Substitutions in a minibinder against an IS111A/IS1328/IS1533 transposase domain protein

The target was a transposase IS111A/IS1328/IS1533 N-terminal domain-containing protein, possibly a single domain of it: MKRRIIGIDVGKNGGIVVYDTENNKLLECIKMPPTPKDLLDFLSIYKENSVCYLERVNGMTGQSASASFVFGESYGQLTMGLIACGIPTVTVSPQTWQKTIGLRNTDKLGKTEWKNILKKKAQQLFPYAKVTLATSDALLICEYGRIKEKE

The starting design was a 70-residue minibinder: DDEDDDLTPEERARIRAMARLFRAALGDTMTPRERRLYRRVMRRPTAANMGRFIQTIIDNQPERVRRAAQ

The two are predicted to dock like this:
């Protein structure tokens, strides 16, 4: 099993989480670094003996071309950092990682309500972490990675 | 679709610049599909084409890392 599991929720409003599998502790839980250089510097610290779990975004339905471009730029900058650091990366759909951690939006809750349920789950799994809406999905994606790496 | 993309000339230029950075970074490790998608982005720099290119690159990252370790 890789020593470090990195969970990433892509975009300027997302976050990055780094988990140490040897000491069973959270090393980092931050919002997305604001510049490509800051992102690369962060990834470089944790590149050795690591695996990244990254949310796969299916479609951009309902988004303008400009919004899709902004997200695509963020995704591209992150991808370049992962390539430059040589970090192996596994992508996973939101439906898949949510199902694996035991959560489904079966009541068809609104976006804000659902995000708060996910945040509450992240806080339960990481009781000593400062969980925010920016970091909650990254924490849960990291937890998905922890489960998958033990299989 | 791709033809309905109303990105500005500046945004299109940034897409092409990013695609060139990936080509430079990946070099000979680019797969035939990645090369085809690169050419598509350079010809038609839309948000959709950029997204497909980047997604294919990241999907290939585990194999790319494995080969580099050999």
């Amino acid at each position: 099993m890789k020593r470090r599991i990195i969970g990433i929720d892509v975009g300027k409003n997302g976050g990055i989480v780094v988990y140490d599998t040897e000491n069973n502790k959270l090393l980092e839980c931050i919002k997305m670094p604001p510049t490509p250089k800051d992102l690369l510097d962060f990834l470089s610290i944790y590149k050795e003996n690591s695996v990244c779990y990254l949310e796969r975004v299916n479609g951009m339905t309902g988004q303008s071309a400009s919004a899709s471009f902004v997200f695509g730029e963020s995704y591209g900058q992150l991808t370049m950092g992962l390539i430059a650091c040589g970090i192996p990366t596994v992508t996973v759909s939101p439906q898949t990682w949510q199902k694996t951690i035991g959560l489904r939006n079966t009541d068809k809750l609104g976006k804000t309500e659902w995000k708060n349920i996910l945040k509450k789950k992240a806080q339960q799994l990481f009781p000593y972490a400062k969980v925010t809406l920016a970091t909650s999905d990254a924490l849960l994606i990291c937890e998905y990675g922890r489960i998958k790496e033990k299989e | 679709d791709d033809e309905d993309d109303d990105l500005t000339p500046e945004e299109r230029a940034r897409i092409r610049a990013m695609a060139r950075l990936f080509r430079a970074a990946l070099g000979d490790t680019m797969t035939p599909r990645e090369r085809r998608l690169y050419r598509r982005v350079m010809r038609r720099p839309t948000a959709a084409n950029m997204g497909r290119f980047i997604q294919t690159i990241i999907d290939n990252q585990p194999e790319r890392v494995r080969r580099a370790a050999q």

The site centred on the target's helical stretch from Ala65 to Ile83. Binder helix 1 and the preceding loop surrounded target Phe69, formed a salt bridge with Glu73 and covered Gly76 and Met80. Binder helix 3 ran past target Gly72, Tyr75 and Thr79, and reached the loop and strand residues Arg56 and Ile87 to Thr91. All structures and effects described here came from computational prediction, and none was measured.

1. The first mutant was Q55I/Q61T. Its predicted binding was far weaker than that of the starting design. In helix 3, Gln55 had hydrogen-bonded to target Tyr75, and Gln61 to the backbone of target Leu82 and Ile87. Isoleucine cannot make such bonds and threonine has less reach, but the mutant could not be placed reliably on the target, so the cause remained uncertain.

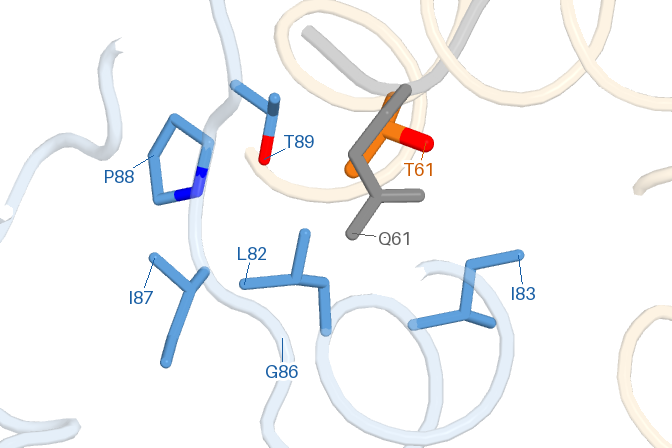
Q61T near target Leu82, Ile83 and Ile87, with the old side chain gray, the new one orange and target residues blue. Each close-up shows one of several predicted models, with close polar atoms joined by dashes; only those that persist from model to model count as bonds in the text.

2. L7M/R14Y, compared with the starting design, produced much looser predicted binding. Loop residue Leu7 had rested on target Ala65 and Phe69, whereas Met7 found no stable partner. In helix 1, Tyr14 only grazed target Gln77, giving up the contact of Arg14 with target Phe69 and its salt bridge to Glu73. Either loss could have mattered.

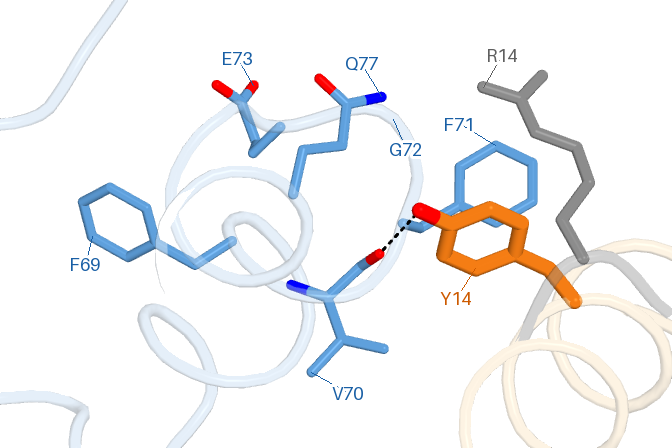
R14Y with target Phe69, Glu73 and Gln77.

3. In the I58L mutant, the binder's modelled hold was weaker. Leu58 in helix 3 still met target Tyr75, Thr79 and Thr89, and added Leu54 and Thr91. However, binder Met50 left target Gly72, and binder Gln61 lost its hydrogen bond to target Leu82. The different branching of leucine may have unsettled the helix's fit despite the wider contact.

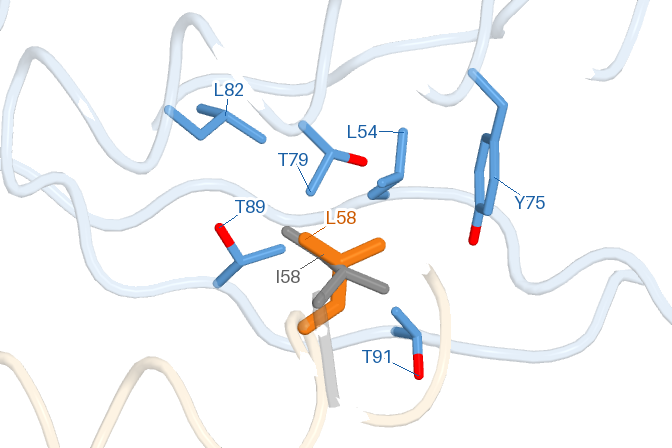
I58L among target Leu54, Tyr75, Thr79, Thr89 and Thr91.

4. Next came G51F. Predicted binding was enhanced, and this mutant became the best design so far. Gly51 in helix 3 had made no lasting contact, whereas the new ring nestled against target Val57, Met60, Phe71 and Tyr75. It probably filled a vacant hydrophobic pocket, and replacing glycine may also have steadied the helix.

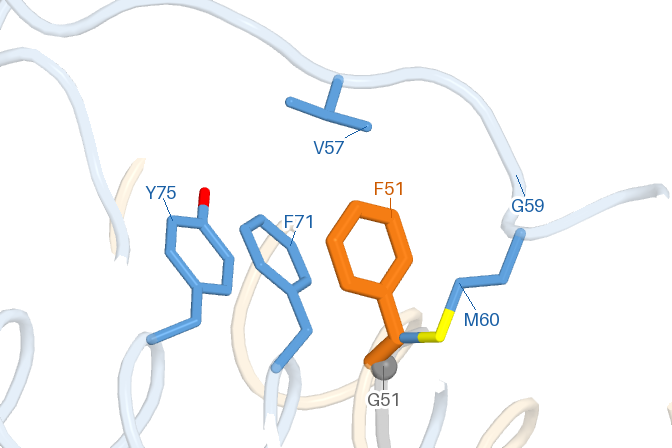
G51F with target Val57, Met60, Phe71 and Tyr75.

5. E11V/A47Y, set against the G51F design, produced far looser predicted binding. Val11 in helix 1 touched target Phe69 as glutamate had, while Tyr47 in helix 3 extended from target Ser68 to Phe69. Binder Ile15 and Met50 lost Phe69, and binder Leu7 lost target Ala65. The bulky tyrosine may have displaced these neighbours, although valine could have contributed.

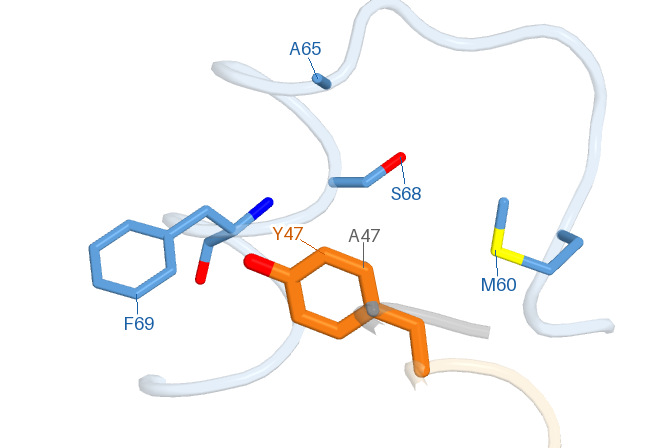
A47Y beside target Ala65, Ser68 and Phe69.

6. With Q55V, the expected hold on the target was about the same, and the substitution was not kept. Val55 still lay against target Tyr75, but gave up the glutamine's hydrogen bond to it and the contact with target Arg56. That bond thus seemed dispensable, or was offset by a new contact between binder Ile58 and target Thr91.

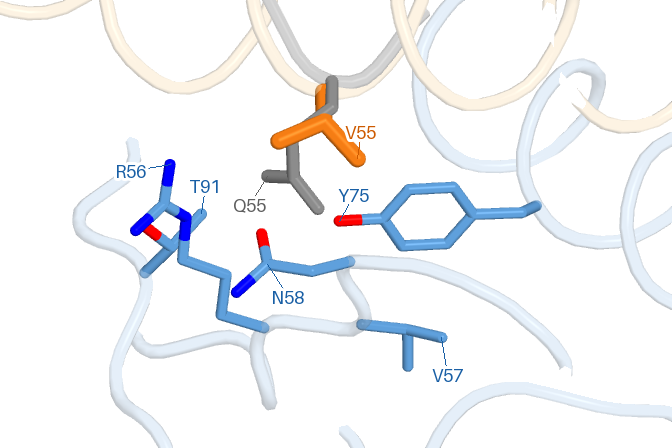
Q55V near target Arg56 and Tyr75.

7. The next substitution was E11W. It diminished predicted binding. Trp11 kept target Phe69 and also reached Ser66, but binder Met50 lost Phe69, and binder Ile57 and Gln61 lost contacts with target Ile83 and Leu82, respectively. A large ring at this end of the site may have shifted the binder as a whole.

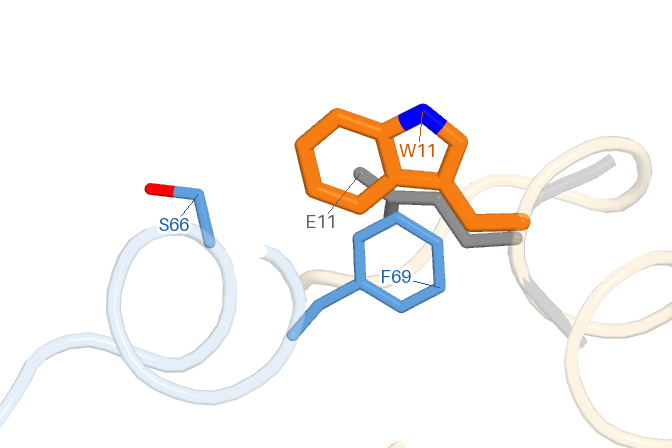
E11W next to target Ser66 and Phe69.

8. E11L/D59E produced looser modelled binding than the best design so far. Leu11 met target Phe69 without finding a new partner. In helix 3, Glu59 retained the aspartate's salt bridge to target Arg56 and hydrogen bond to Thr91, and also packed against that threonine. Binder Gln61 lost its bond to target Leu82, but the contacts did not reveal which substitution was costly.

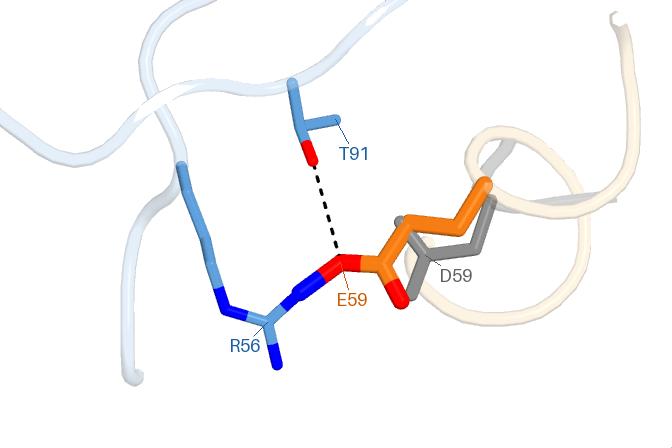
D59E with target Arg56 and Thr91.

9. In the M50Q/Q61Y mutant, the predicted hold was stronger, and both substitutions joined G51F in the best design so far. Gln50 in helix 3 stayed over target Gly72 but released Phe69. Tyr61 preserved the hydrogen bonds to the backbone of target Leu82 and Ile87 while lying against Leu82, Ile83, Ile87 and Thr89. Binder Gln55 also gained a bond to the target Val57 backbone. Tyrosine's pairing of a ring with a hydroxyl plausibly suited its site, though neither substitution was tested alone.

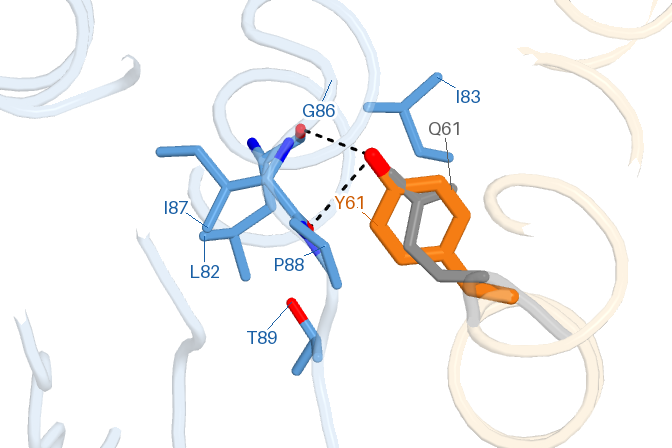
Q61Y with target Leu82, Ile83, Ile87 and Thr89.

10. E11Q/F51M was then examined. Predicted binding was essentially unaffected, and neither substitution was carried forward. Gln11 touched target Phe69 as before, suggesting that the charge at this position was not essential. Met51 lost target Gly59 but still reached Val57, Met60, Phe71 and Tyr75, so a flexible hydrophobic side chain apparently could stand in for the ring.

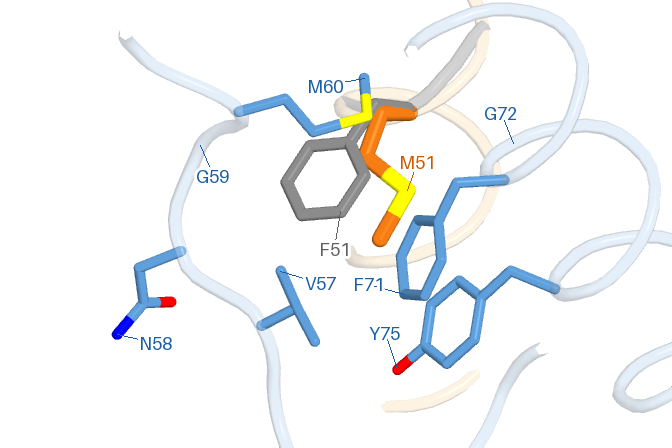
F51M among target Val57, Gly59, Met60, Phe71 and Tyr75.

11. F22L/Q50F gave much looser computed binding than the best design so far. In helix 1, Phe22 had spanned target Gly76, Thr79, Met80 and Ile83, whereas the smaller Leu22 reached only Thr79 and Met80. Phe50 sat over target Gly72 and gained no further partner. Reduced coverage at position 22, crowding at position 50, or both could have been responsible.

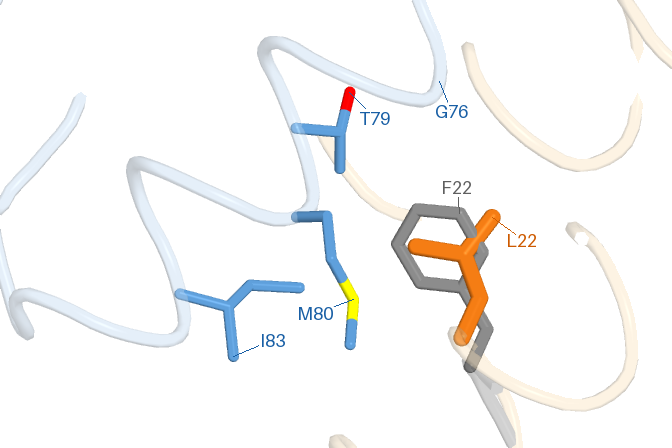
F22L facing target Gly76, Thr79, Met80 and Ile83.

12. For D4L/V65S, the modelled hold was more or less unchanged, and the mutant was set aside. Neither aspartate nor leucine at loop position 4 engaged the target consistently. Near the end of helix 3, Ser65 gave up the valine's contact with target Pro88, which suggested that this peripheral contact contributed little.

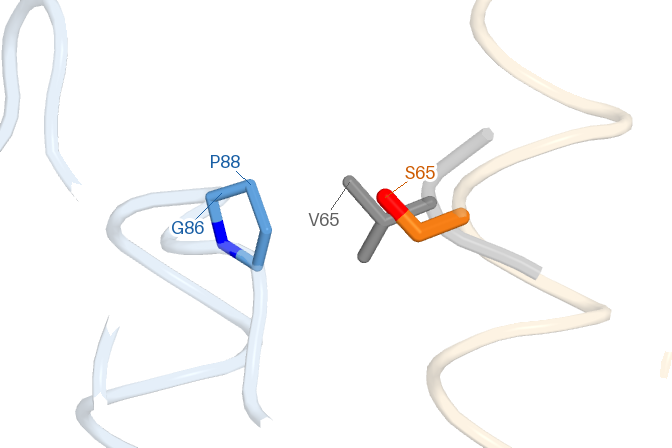
V65S near target Gly86 and Pro88.

13. L26I came next. It left predicted binding about where it had been and was not adopted. In this design, Leu26 in helix 1 only brushed target Ile83, and isoleucine did the same. With so little contact, the branching of the side chain probably made little difference.

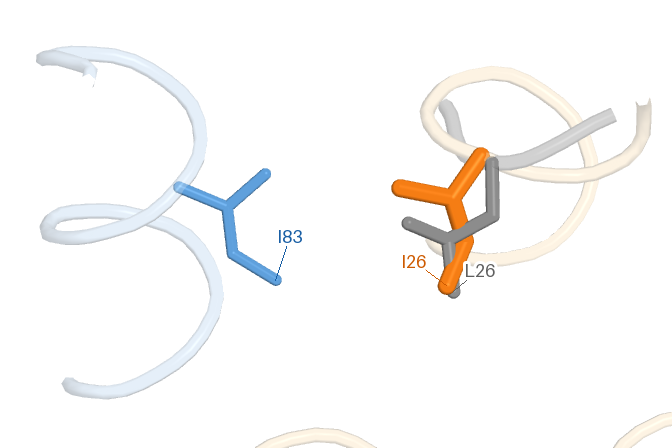
L26I beside target Ile83.

14. Q50F/F51M, compared with the best design so far, produced far looser predicted binding. Phe50 again touched only target Gly72, while Met51 lost target Val57 and Gly59 and picked up Gly72. Because F51M had been tolerated alongside E11Q, and both mutants containing Q50F had fared very poorly, Phe50 was the likelier cause. Glycine lets a partner helix approach closely, perhaps leaving room for methionine or glutamine but not a rigid ring.

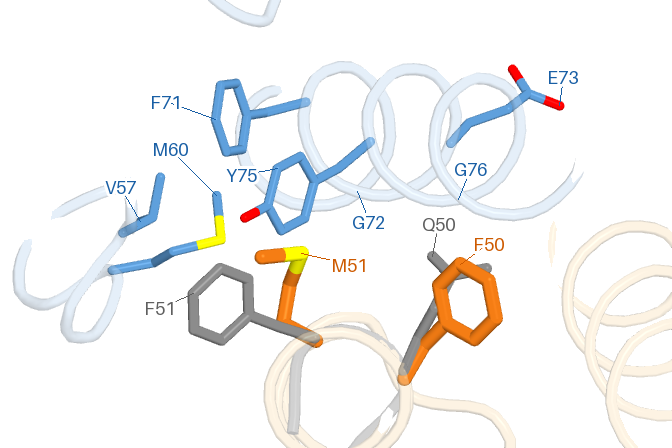
Q50F/F51M with target Val57, Met60, Phe71, Gly72 and Tyr75.

15. In the D4W/I57L mutant, the expected hold was similar, so the best design so far stood. Even tryptophan found no regular partner from loop position 4. Ile57 in helix 3 had only skimmed target Thr79 and Ile83, and Leu57 made no persistent contact. Both positions appeared marginal to the interface.

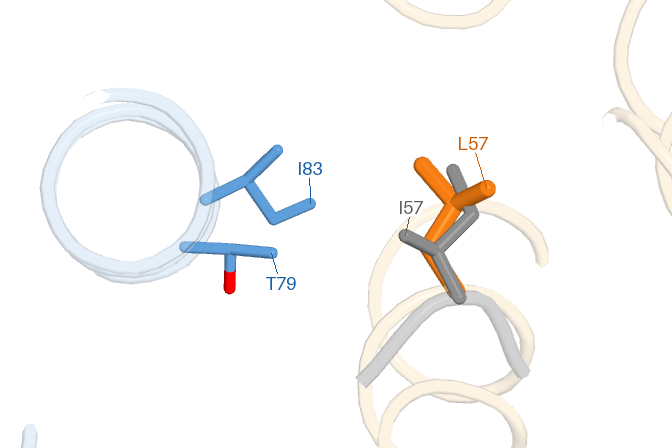
I57L near target Thr79 and Ile83.

16. The following mutant was A47L/Y61E. Its predicted binding was diminished. Glu61 touched only target Ile83, losing the tyrosine's other packing and its backbone hydrogen bonds; a carboxylate cannot donate a hydrogen bond to a carbonyl. Leu47 reached target Phe69 while binder Leu7 lost target Ala65, as had happened in the mutant with Tyr47. Both substitutions were therefore plausible contributors.

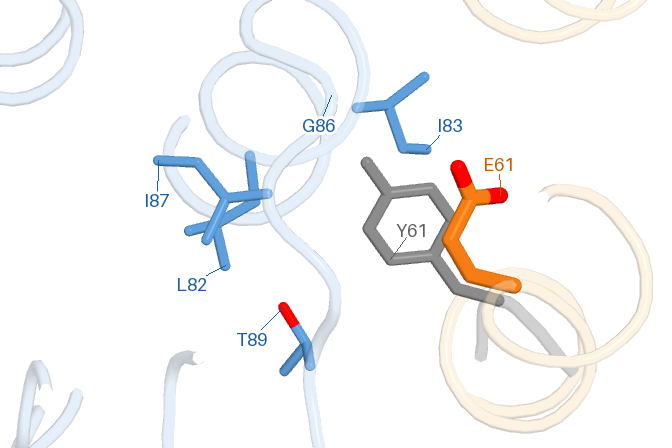
Y61E with target Leu82, Ile83, Ile87 and Thr89.

17. M18Q/F22D resulted in much looser computed binding than the best design so far, and no dependable arrangement of the complex emerged. In helix 1, Met18 had lain against target Glu73 and Gly76, with Phe22 covering the largely nonpolar patch beyond. Burying an amide and a negative charge there would probably have been costly, but no new contacts were available to support this reading.

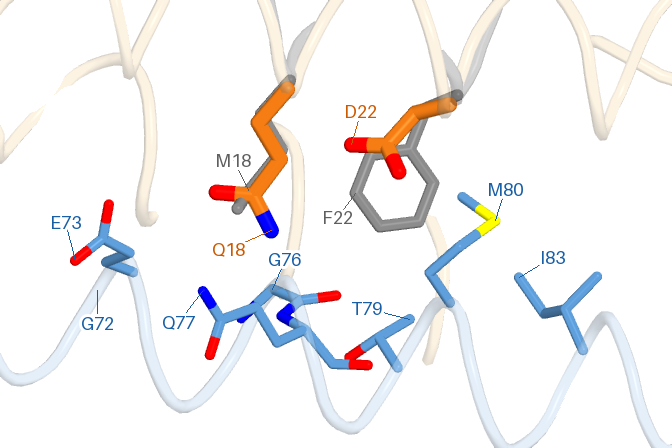
M18Q/F22D with target Glu73, Gly76, Thr79, Met80 and Ile83.

18. In the D59E/P62A mutant, the predicted hold was stronger, and both substitutions were kept. In the preceding best design, Asp59 had made only the salt bridge to target Arg56; the longer Glu59 also hydrogen-bonded to and packed against target Thr91. Ala62 lightly touched target Thr89 and Thr91, where proline had grazed Thr89, and removing proline may have regularized helix 3. Since D59E had fared worse alongside E11L in an earlier background, the gain could not be assigned to it alone.

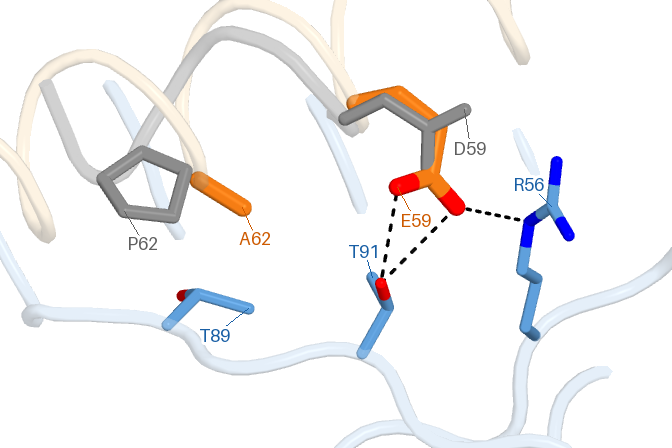
D59E/P62A with target Arg56, Thr89 and Thr91.

The best design overall carried M50Q/G51F/D59E/Q61Y/P62A. It had a confidently modelled interface and was predicted to bind far better than the starting design.

Its sequence was: DDEDDDLTPEERARIRAMARLFRAALGDTMTPRERRLYRRVMRRPTAANQFRFIQTIIENYAERVRRAAQ

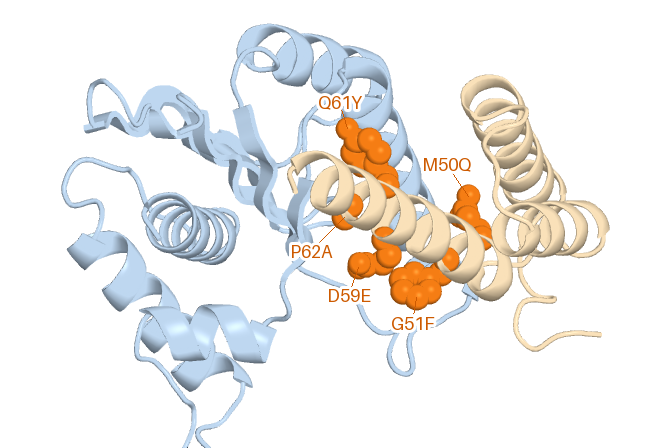
The final complex, with the target pale blue, the binder pale orange and the side chains that differ from the start shown as orange spheres.

For this target, the predictions favoured a large hydrophobic side chain at binder position 51, phenylalanine or possibly methionine, to fill the pocket of target Val57, Met60, Phe71 and Tyr75. Elsewhere on helix 3, they favoured isoleucine over leucine at 58, against target Tyr75 and Thr79. As pairs, they favoured Gln50 over target Gly72 with Tyr61 bonding to the target Ile87 backbone, and Glu59 reaching target Arg56 and Thr91 with alanine replacing proline at 62.

At the other end of the binder, the favoured designs kept Leu7 and Arg14 around target Phe69, the salt bridge from Arg14 to target Glu73, and hydrophobic Met18 and Phe22 over target Gly76, although these residues were only changed in pairs. The predictions argued against tryptophan at binder position 11 and, less directly, against valine or leucine there, bulk at 47, phenylalanine at 50, a smaller or charged residue at 22, and threonine or glutamate at 61. Binder positions 4, 26, 57 and 65 tolerated the changes tried, as did 55 with valine. Touching more target residues did not by itself improve predicted binding; the clearest single gain came from filling an empty pocket.